Q: A phenylalanine on a loop of the target lies among several nonpolar side chains of a 71-residue minibinder. The target is a Chloroflexota protein containing a mycothiol-dependent maleylpyruvate isomerase metal-binding domain.

Target sequence: MRTRTVICRPRTRTEKEHEVTTKQEIIEAIQSVDERLATLRDQILASSEKPLLEGTWRVRDALSHLAARANGVARVMARVEAAANPQAAQPAAPRTVDEINAGQVEERVDRTVEQLLDEIRDGHRAAMEAIHRIEDAVLEKMIPMGFRPGEVAVGEMMAMGGPRHDHNHIQQIEDAVKST

Starting binder: QNFKSFEDFLNMPFEGLYEIVKAYVKAIADSGFSDEEKLAKAKQAIQEAVEWFPNLTTEQKKKLQSLLKLL

What surrounds that residue?

A: It is the target's F147, flanked by M145, G146, R148 and P149. The binder also reaches the target's helix bearing M160, R164 and H165, and its stretch from P94 to I100. All structures and binding effects here are predictions, plausible but unmeasured.

Q: V21 in the binder's second helix only grazes the target's F147. What does V21->F do?

A: Computed binding goes down, and the complex cannot be placed reliably. A light contact need not mean spare room, and the ring may be too bulky. The starting binder remains the parent sequence, the best so far and the basis for the next variant.

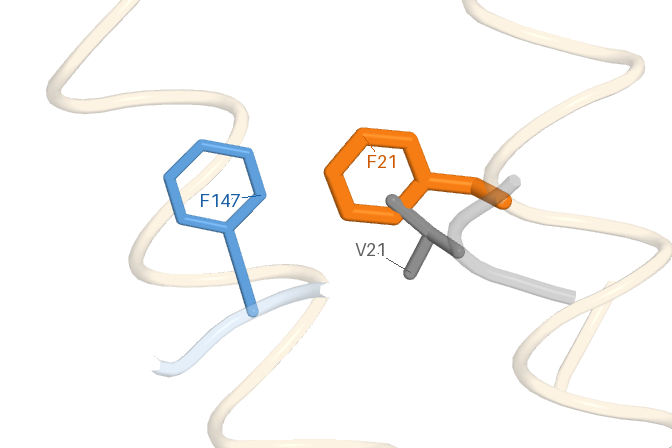
V21->F near the target's F147, with the old side chain gray, the new one orange and target residues blue. Only one of the repeated predictions is pictured each time, with dashes for its possible hydrogen bonds; some don't hold up in repeat predictions, and the text doesn't count them.

Q: L10, in the first helix, touches the target's M160 and R164, and its backbone hydrogen-bonds to R164. What about L10->F?

A: Predicted affinity is essentially unchanged, so leucine stays. The phenylalanine keeps only the contact against R164, while the binder's W52 gains a hydrogen bond to the target's M145 backbone. These and other shifts may cancel out.

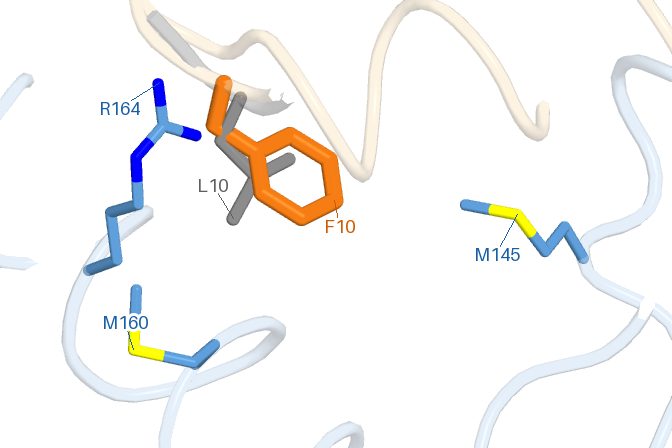
L10->F with the target's M145, M160 and R164.

Q: The binder's loop residue N55 rests against the target's N168. How does N55->F fare?

A: The predicted effect is negative, and asparagine is kept. No dependable model of the complex emerges, but a large nonpolar ring may suit this polar spot poorly.

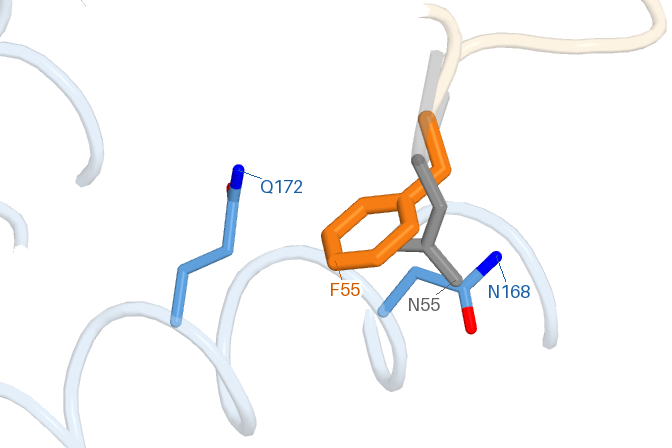
N55->F with the target's N168 and Q172.

Q: F6 in the first helix contacts the target's M145, V152, E156 and M160, and Y24 in the second lies against its F147, R148 and P149. What happens with F6->L and Y24->F together?

A: There is a predicted gain, and this variant becomes the parent sequence. L6 gives up M145 but keeps the rest, while F24 adds the target's G146. A smaller side chain at 6, or the loss of the hydroxyl at 24, may let the surfaces settle together, though the two effects cannot be separated.

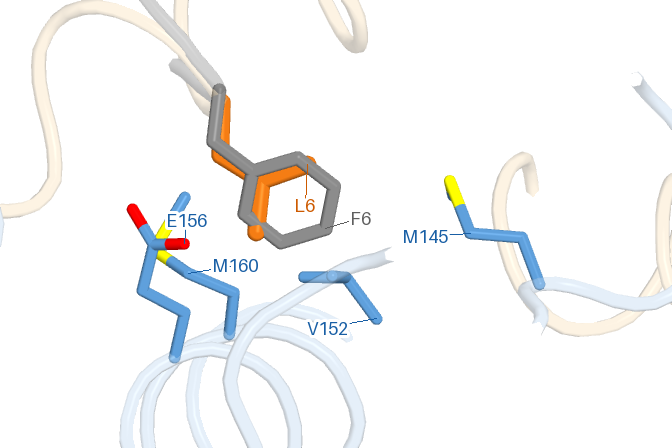
F6->L with the target's M145, V152, E156 and M160.

Q: L17, in the second helix, touches the target's F147. What follows from L17->F?

A: This substitution is expected to reduce affinity sharply and is dropped. The binding arrangement becomes uncertain. As at position 21, an extra ring probably crowds the side chains around F147.

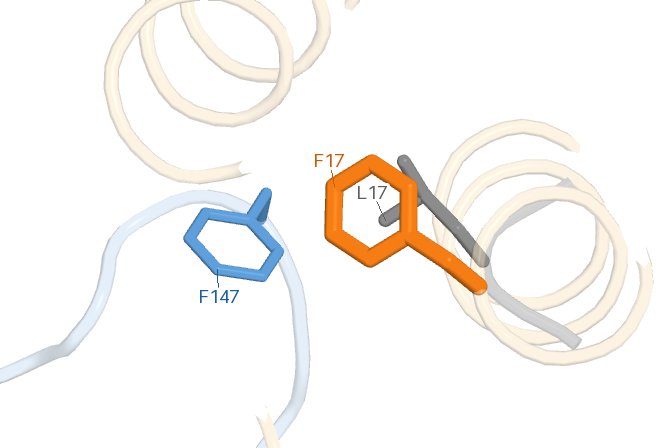
L17->F beside the target's F147.

Q: The binder's F9 meets the target's M145, F147 and R148, and its F53 also meets F147. What about F9->V with F53->L?

A: The result is a large predicted loss, with no trustworthy structure, so both rings stay. Shrinking them may leave gaps around F147 or weaken the binder's own core. Either substitution could be responsible.

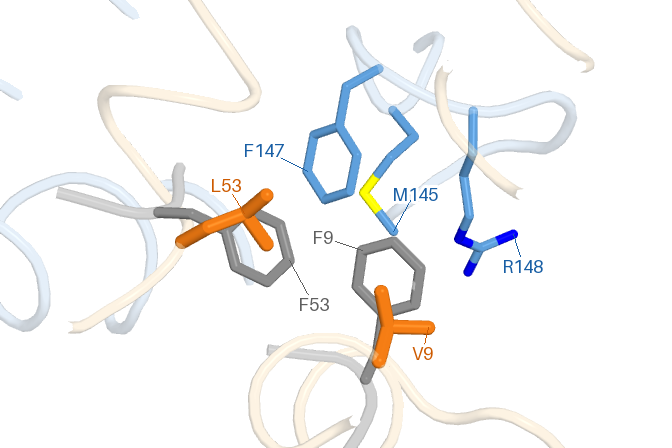
F9->V and F53->L with the target's M145, F147 and R148.

Q: Suppose F9, against that same loop, takes F9->Y, while K43, which touches the target's P94 from the third helix, takes K43->Q?

A: Computed binding goes up, and both enter the parent sequence. Y9 leaves F147 but still lies against M145 and R148, and now hydrogen-bonds to R148. Q43 touches the target's R95 and hydrogen-bonds to its backbone. The binder's W52 also forms a bond to the M145 backbone. The added polar contacts may explain the gain, but this variant cannot divide the credit.

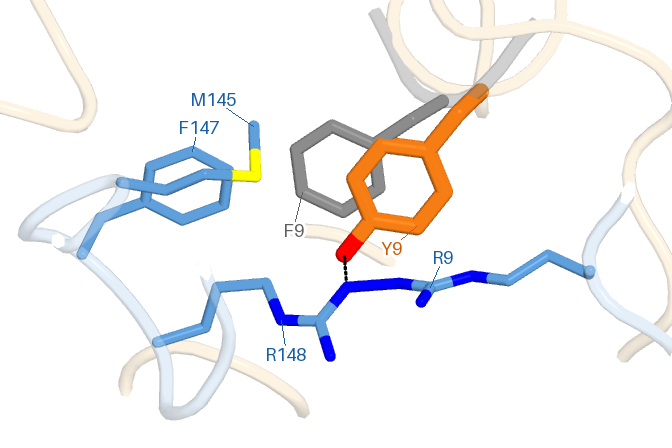
F9->Y with the target's M145, F147 and R148.

Q: E51 in the third helix forms a salt bridge with the target's R69. What is the effect of E51->V?

A: The predicted effect is positive, and valine is carried forward. The salt bridge is gone, but the backbone at 51 hydrogen-bonds to the target's H165. The binder's Q47 shifts toward the target's T96 and V97, and its N55 lets go of N168. A shorter side chain may let the helix seat better, outweighing the lost charge pair.

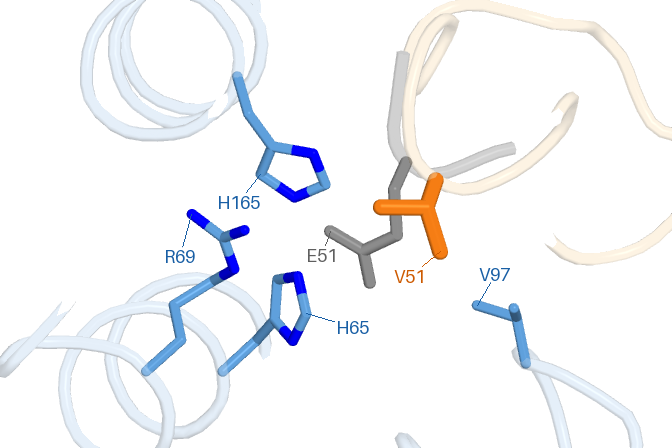
E51->V with the target's H65, R69, V97 and H165.

Q: W52 contacts the target's M145, F147, M157 and G161. Its side chain hydrogen-bonds to the M145 backbone, and its own backbone to R164. What does W52->Y do?

A: Computed binding goes down steeply, no clear binding mode remains, and tryptophan is retained. Tyrosine probably cannot fill the space of the double ring or put a hydrogen-bond donor where the indole NH sits.

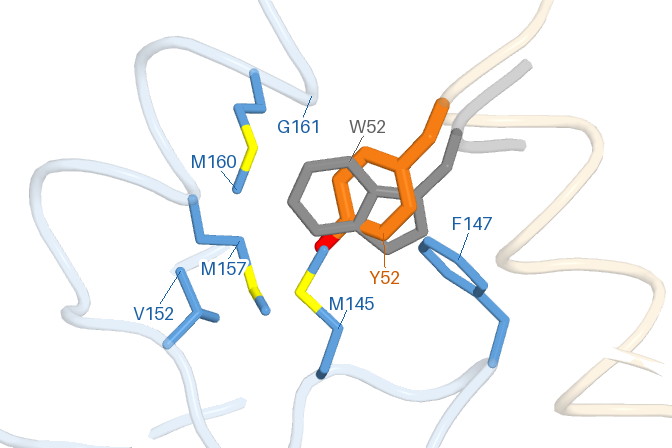
W52->Y with the target's M145, F147, V152, M157, M160 and G161.

Q: In the current parent sequence, V21 sits against the target's F147, and Q43 just brushes its P94 and T96. How do V21->Y and Q43->L fare?

A: The predicted effect is strongly negative, and neither is kept. The modelled complex is too uncertain to read. Crowding at 21 would fit the earlier phenylalanine result, but the loss of a polar side chain at 43 may also contribute.

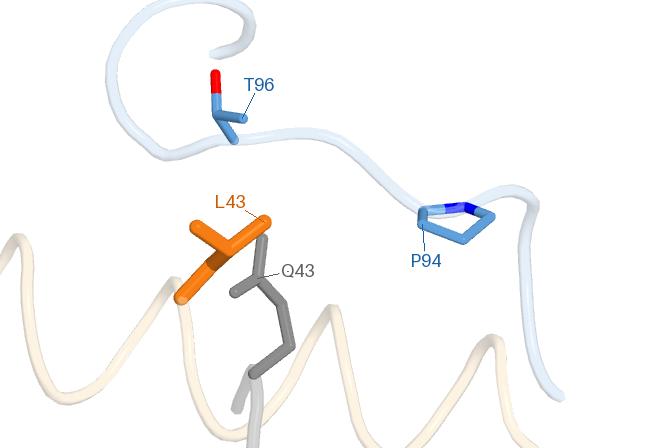
Q43->L with the target's P94 and T96.

Q: L10 lies along the target's R164 and bonds to it through the backbone. What about L10->Q?

A: A large loss is predicted, without a reliable placement, so L10 stays. Since phenylalanine is tolerated here, the position seems to need nonpolar bulk more than an exact shape, perhaps to cover the arginine's hydrocarbon stem.

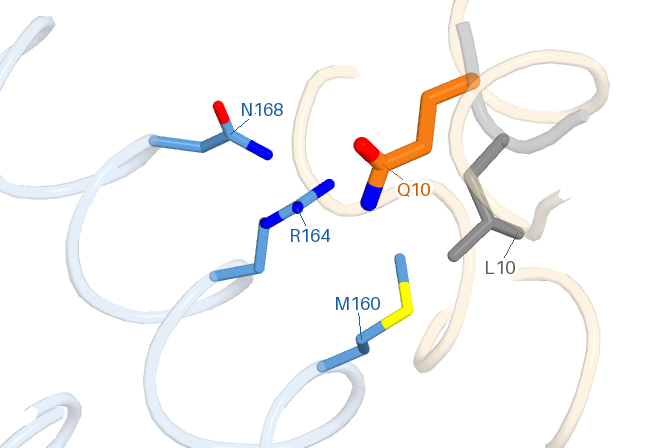
L10->Q with the target's M160, R164 and N168.

Q: F24 rests on the target's F147, R148 and P149. What comes of F24->W?

A: It is expected to reduce affinity and is set aside. Tryptophan touches the same residues, so the contacts do not explain the difference.

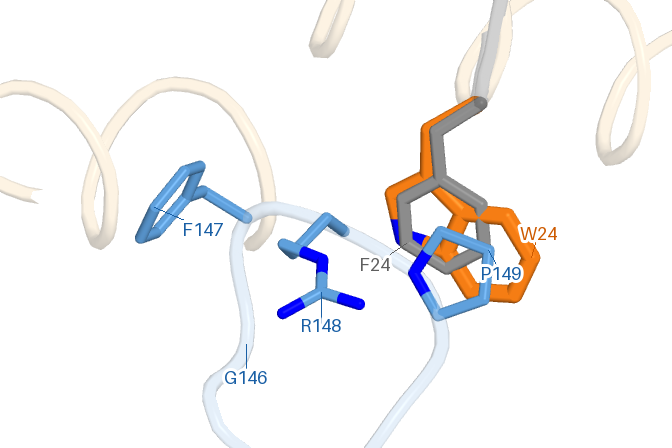
F24->W with the target's G146, F147, R148 and P149.

Q: Q47 touches the target's T96 and V97 and hydrogen-bonds to the V97 backbone, while V51 has its backbone bond to H165. What happens with Q47->V and V51->D?

A: The pair is expected to enhance affinity and joins the parent sequence. V47 lies against the target's V97 and I100, a natural nonpolar match. D51 restores the salt bridge to R69 and keeps the H165 bond, so a short acid may offer the charge without glutamate's awkward length. The binder's K61 loses its salt bridge to the target's D98. Neither substitution can claim the gain alone.

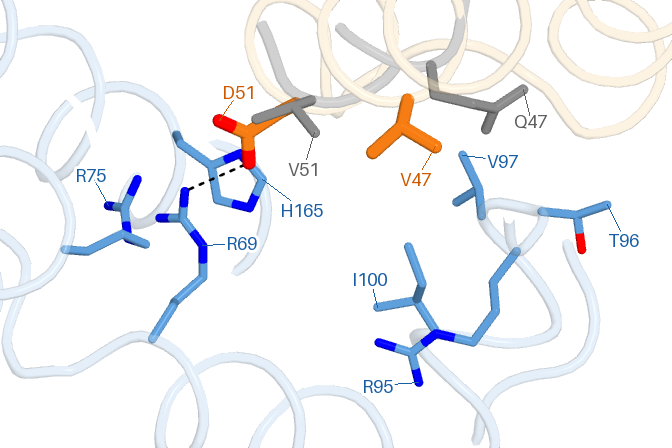
Q47->V and V51->D with the target's R69, R75, V97, I100 and H165.

Q: N11 in the first helix hydrogen-bonds to the target's R164, and V47 meets its V97 and I100. What about N11->W with V47->D?

A: Predicted binding falls far, and both are discarded. With no credible model of the complex, the cause is open: tryptophan may sacrifice the hydrogen bond, and aspartate would put a charge against a nonpolar patch.

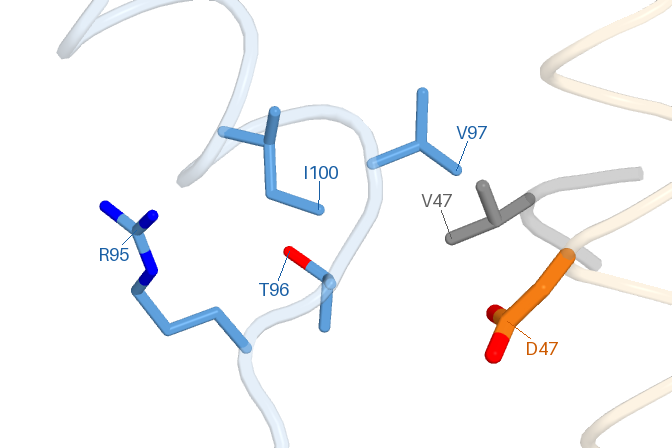
V47->D with the target's R95, T96, V97 and I100.

Q: Y9 contacts the target's M145 and R148 and hydrogen-bonds to R148. What does the reversal Y9->F do?

A: It brings a predicted loss, so tyrosine stays. The ring regains F147 but loses the hydrogen bond. The binder's I20 and V21 also slip off F147, and D51 loses its bond to the target's H165. This substitution isolates the hydroxyl and suggests it contributes to the earlier gain from F9->Y with K43->Q.

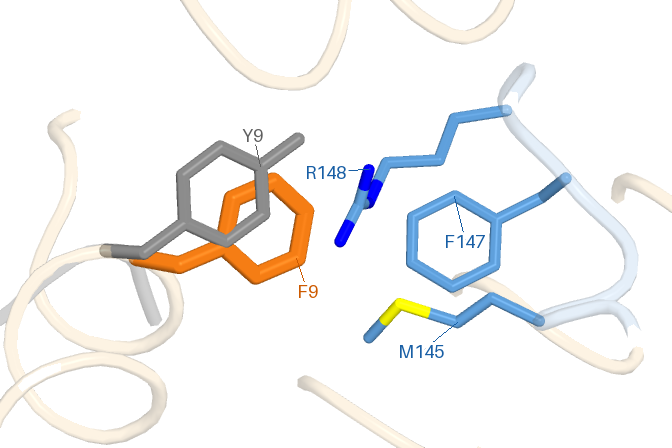
Y9->F with the target's M145, F147 and R148.

Q: A49, in the third helix, touches the target's F147. How does A49->I fare?

A: Computed binding drops heavily, and alanine is kept. The binder's position on the target becomes doubtful. There is probably room for little more than a methyl group here.

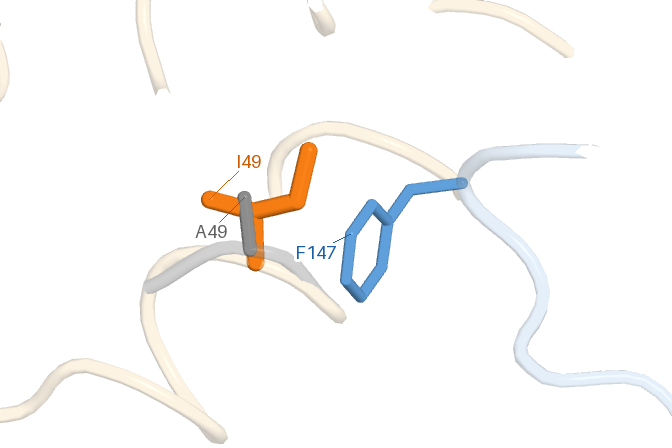
A49->I beside the target's F147.

Q: Which design comes out best?

A: The parent sequence established by Q47->V and V51->D. Relative to the start, it carries F6->L, F9->Y, Y24->F, K43->Q, Q47->V and E51->D. Its predicted binding is far better, and its interface is modelled with confidence.

Best design: QNFKSLEDYLNMPFEGLYEIVKAFVKAIADSGFSDEEKLAKAQQAIVEAVDWFPNLTTEQKKKLQSLLKLL

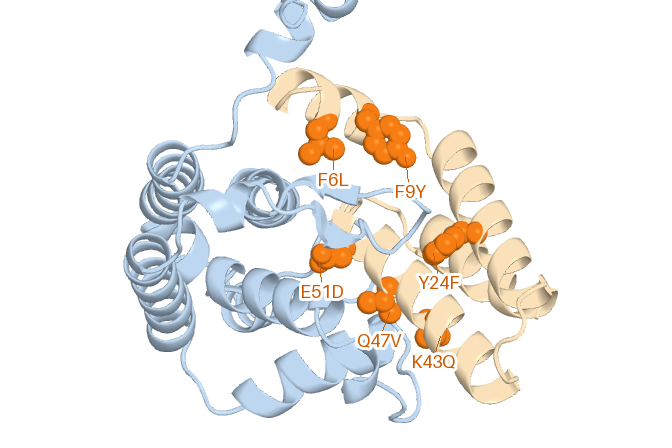
The whole final complex, with the target pale blue, the binder pale orange and side chains that differ from the start as orange spheres.

Q: What does this target want from a binder?

A: The predictions favor a close-fitting nonpolar cradle for the target's F147, built from the binder's L17, I20, V21, F24, A49, W52 and F53. They favor tryptophan at 52, filling the space by the target's M145 and M157, tyrosine at 9 to bond with its R148, and a nonpolar residue at 10 along its R164.

Along the third helix, the best modelled combination has glutamine at 43 by the target's P94 to T96, valine at 47 against its V97 and I100, and the acids E48 and D51 paired with its R79 and R69. The weaker predicted result with glutamate at 51 shows that a salt bridge alone need not be an advantage.

The predictions disfavor extra bulk at 17, 21, 24 and 49, glutamine at 10, tyrosine at 52 and phenylalanine at 55. Shrinking the rings at 9 and 53, or placing an acid at 47, also looks risky, though that evidence comes only from paired substitutions.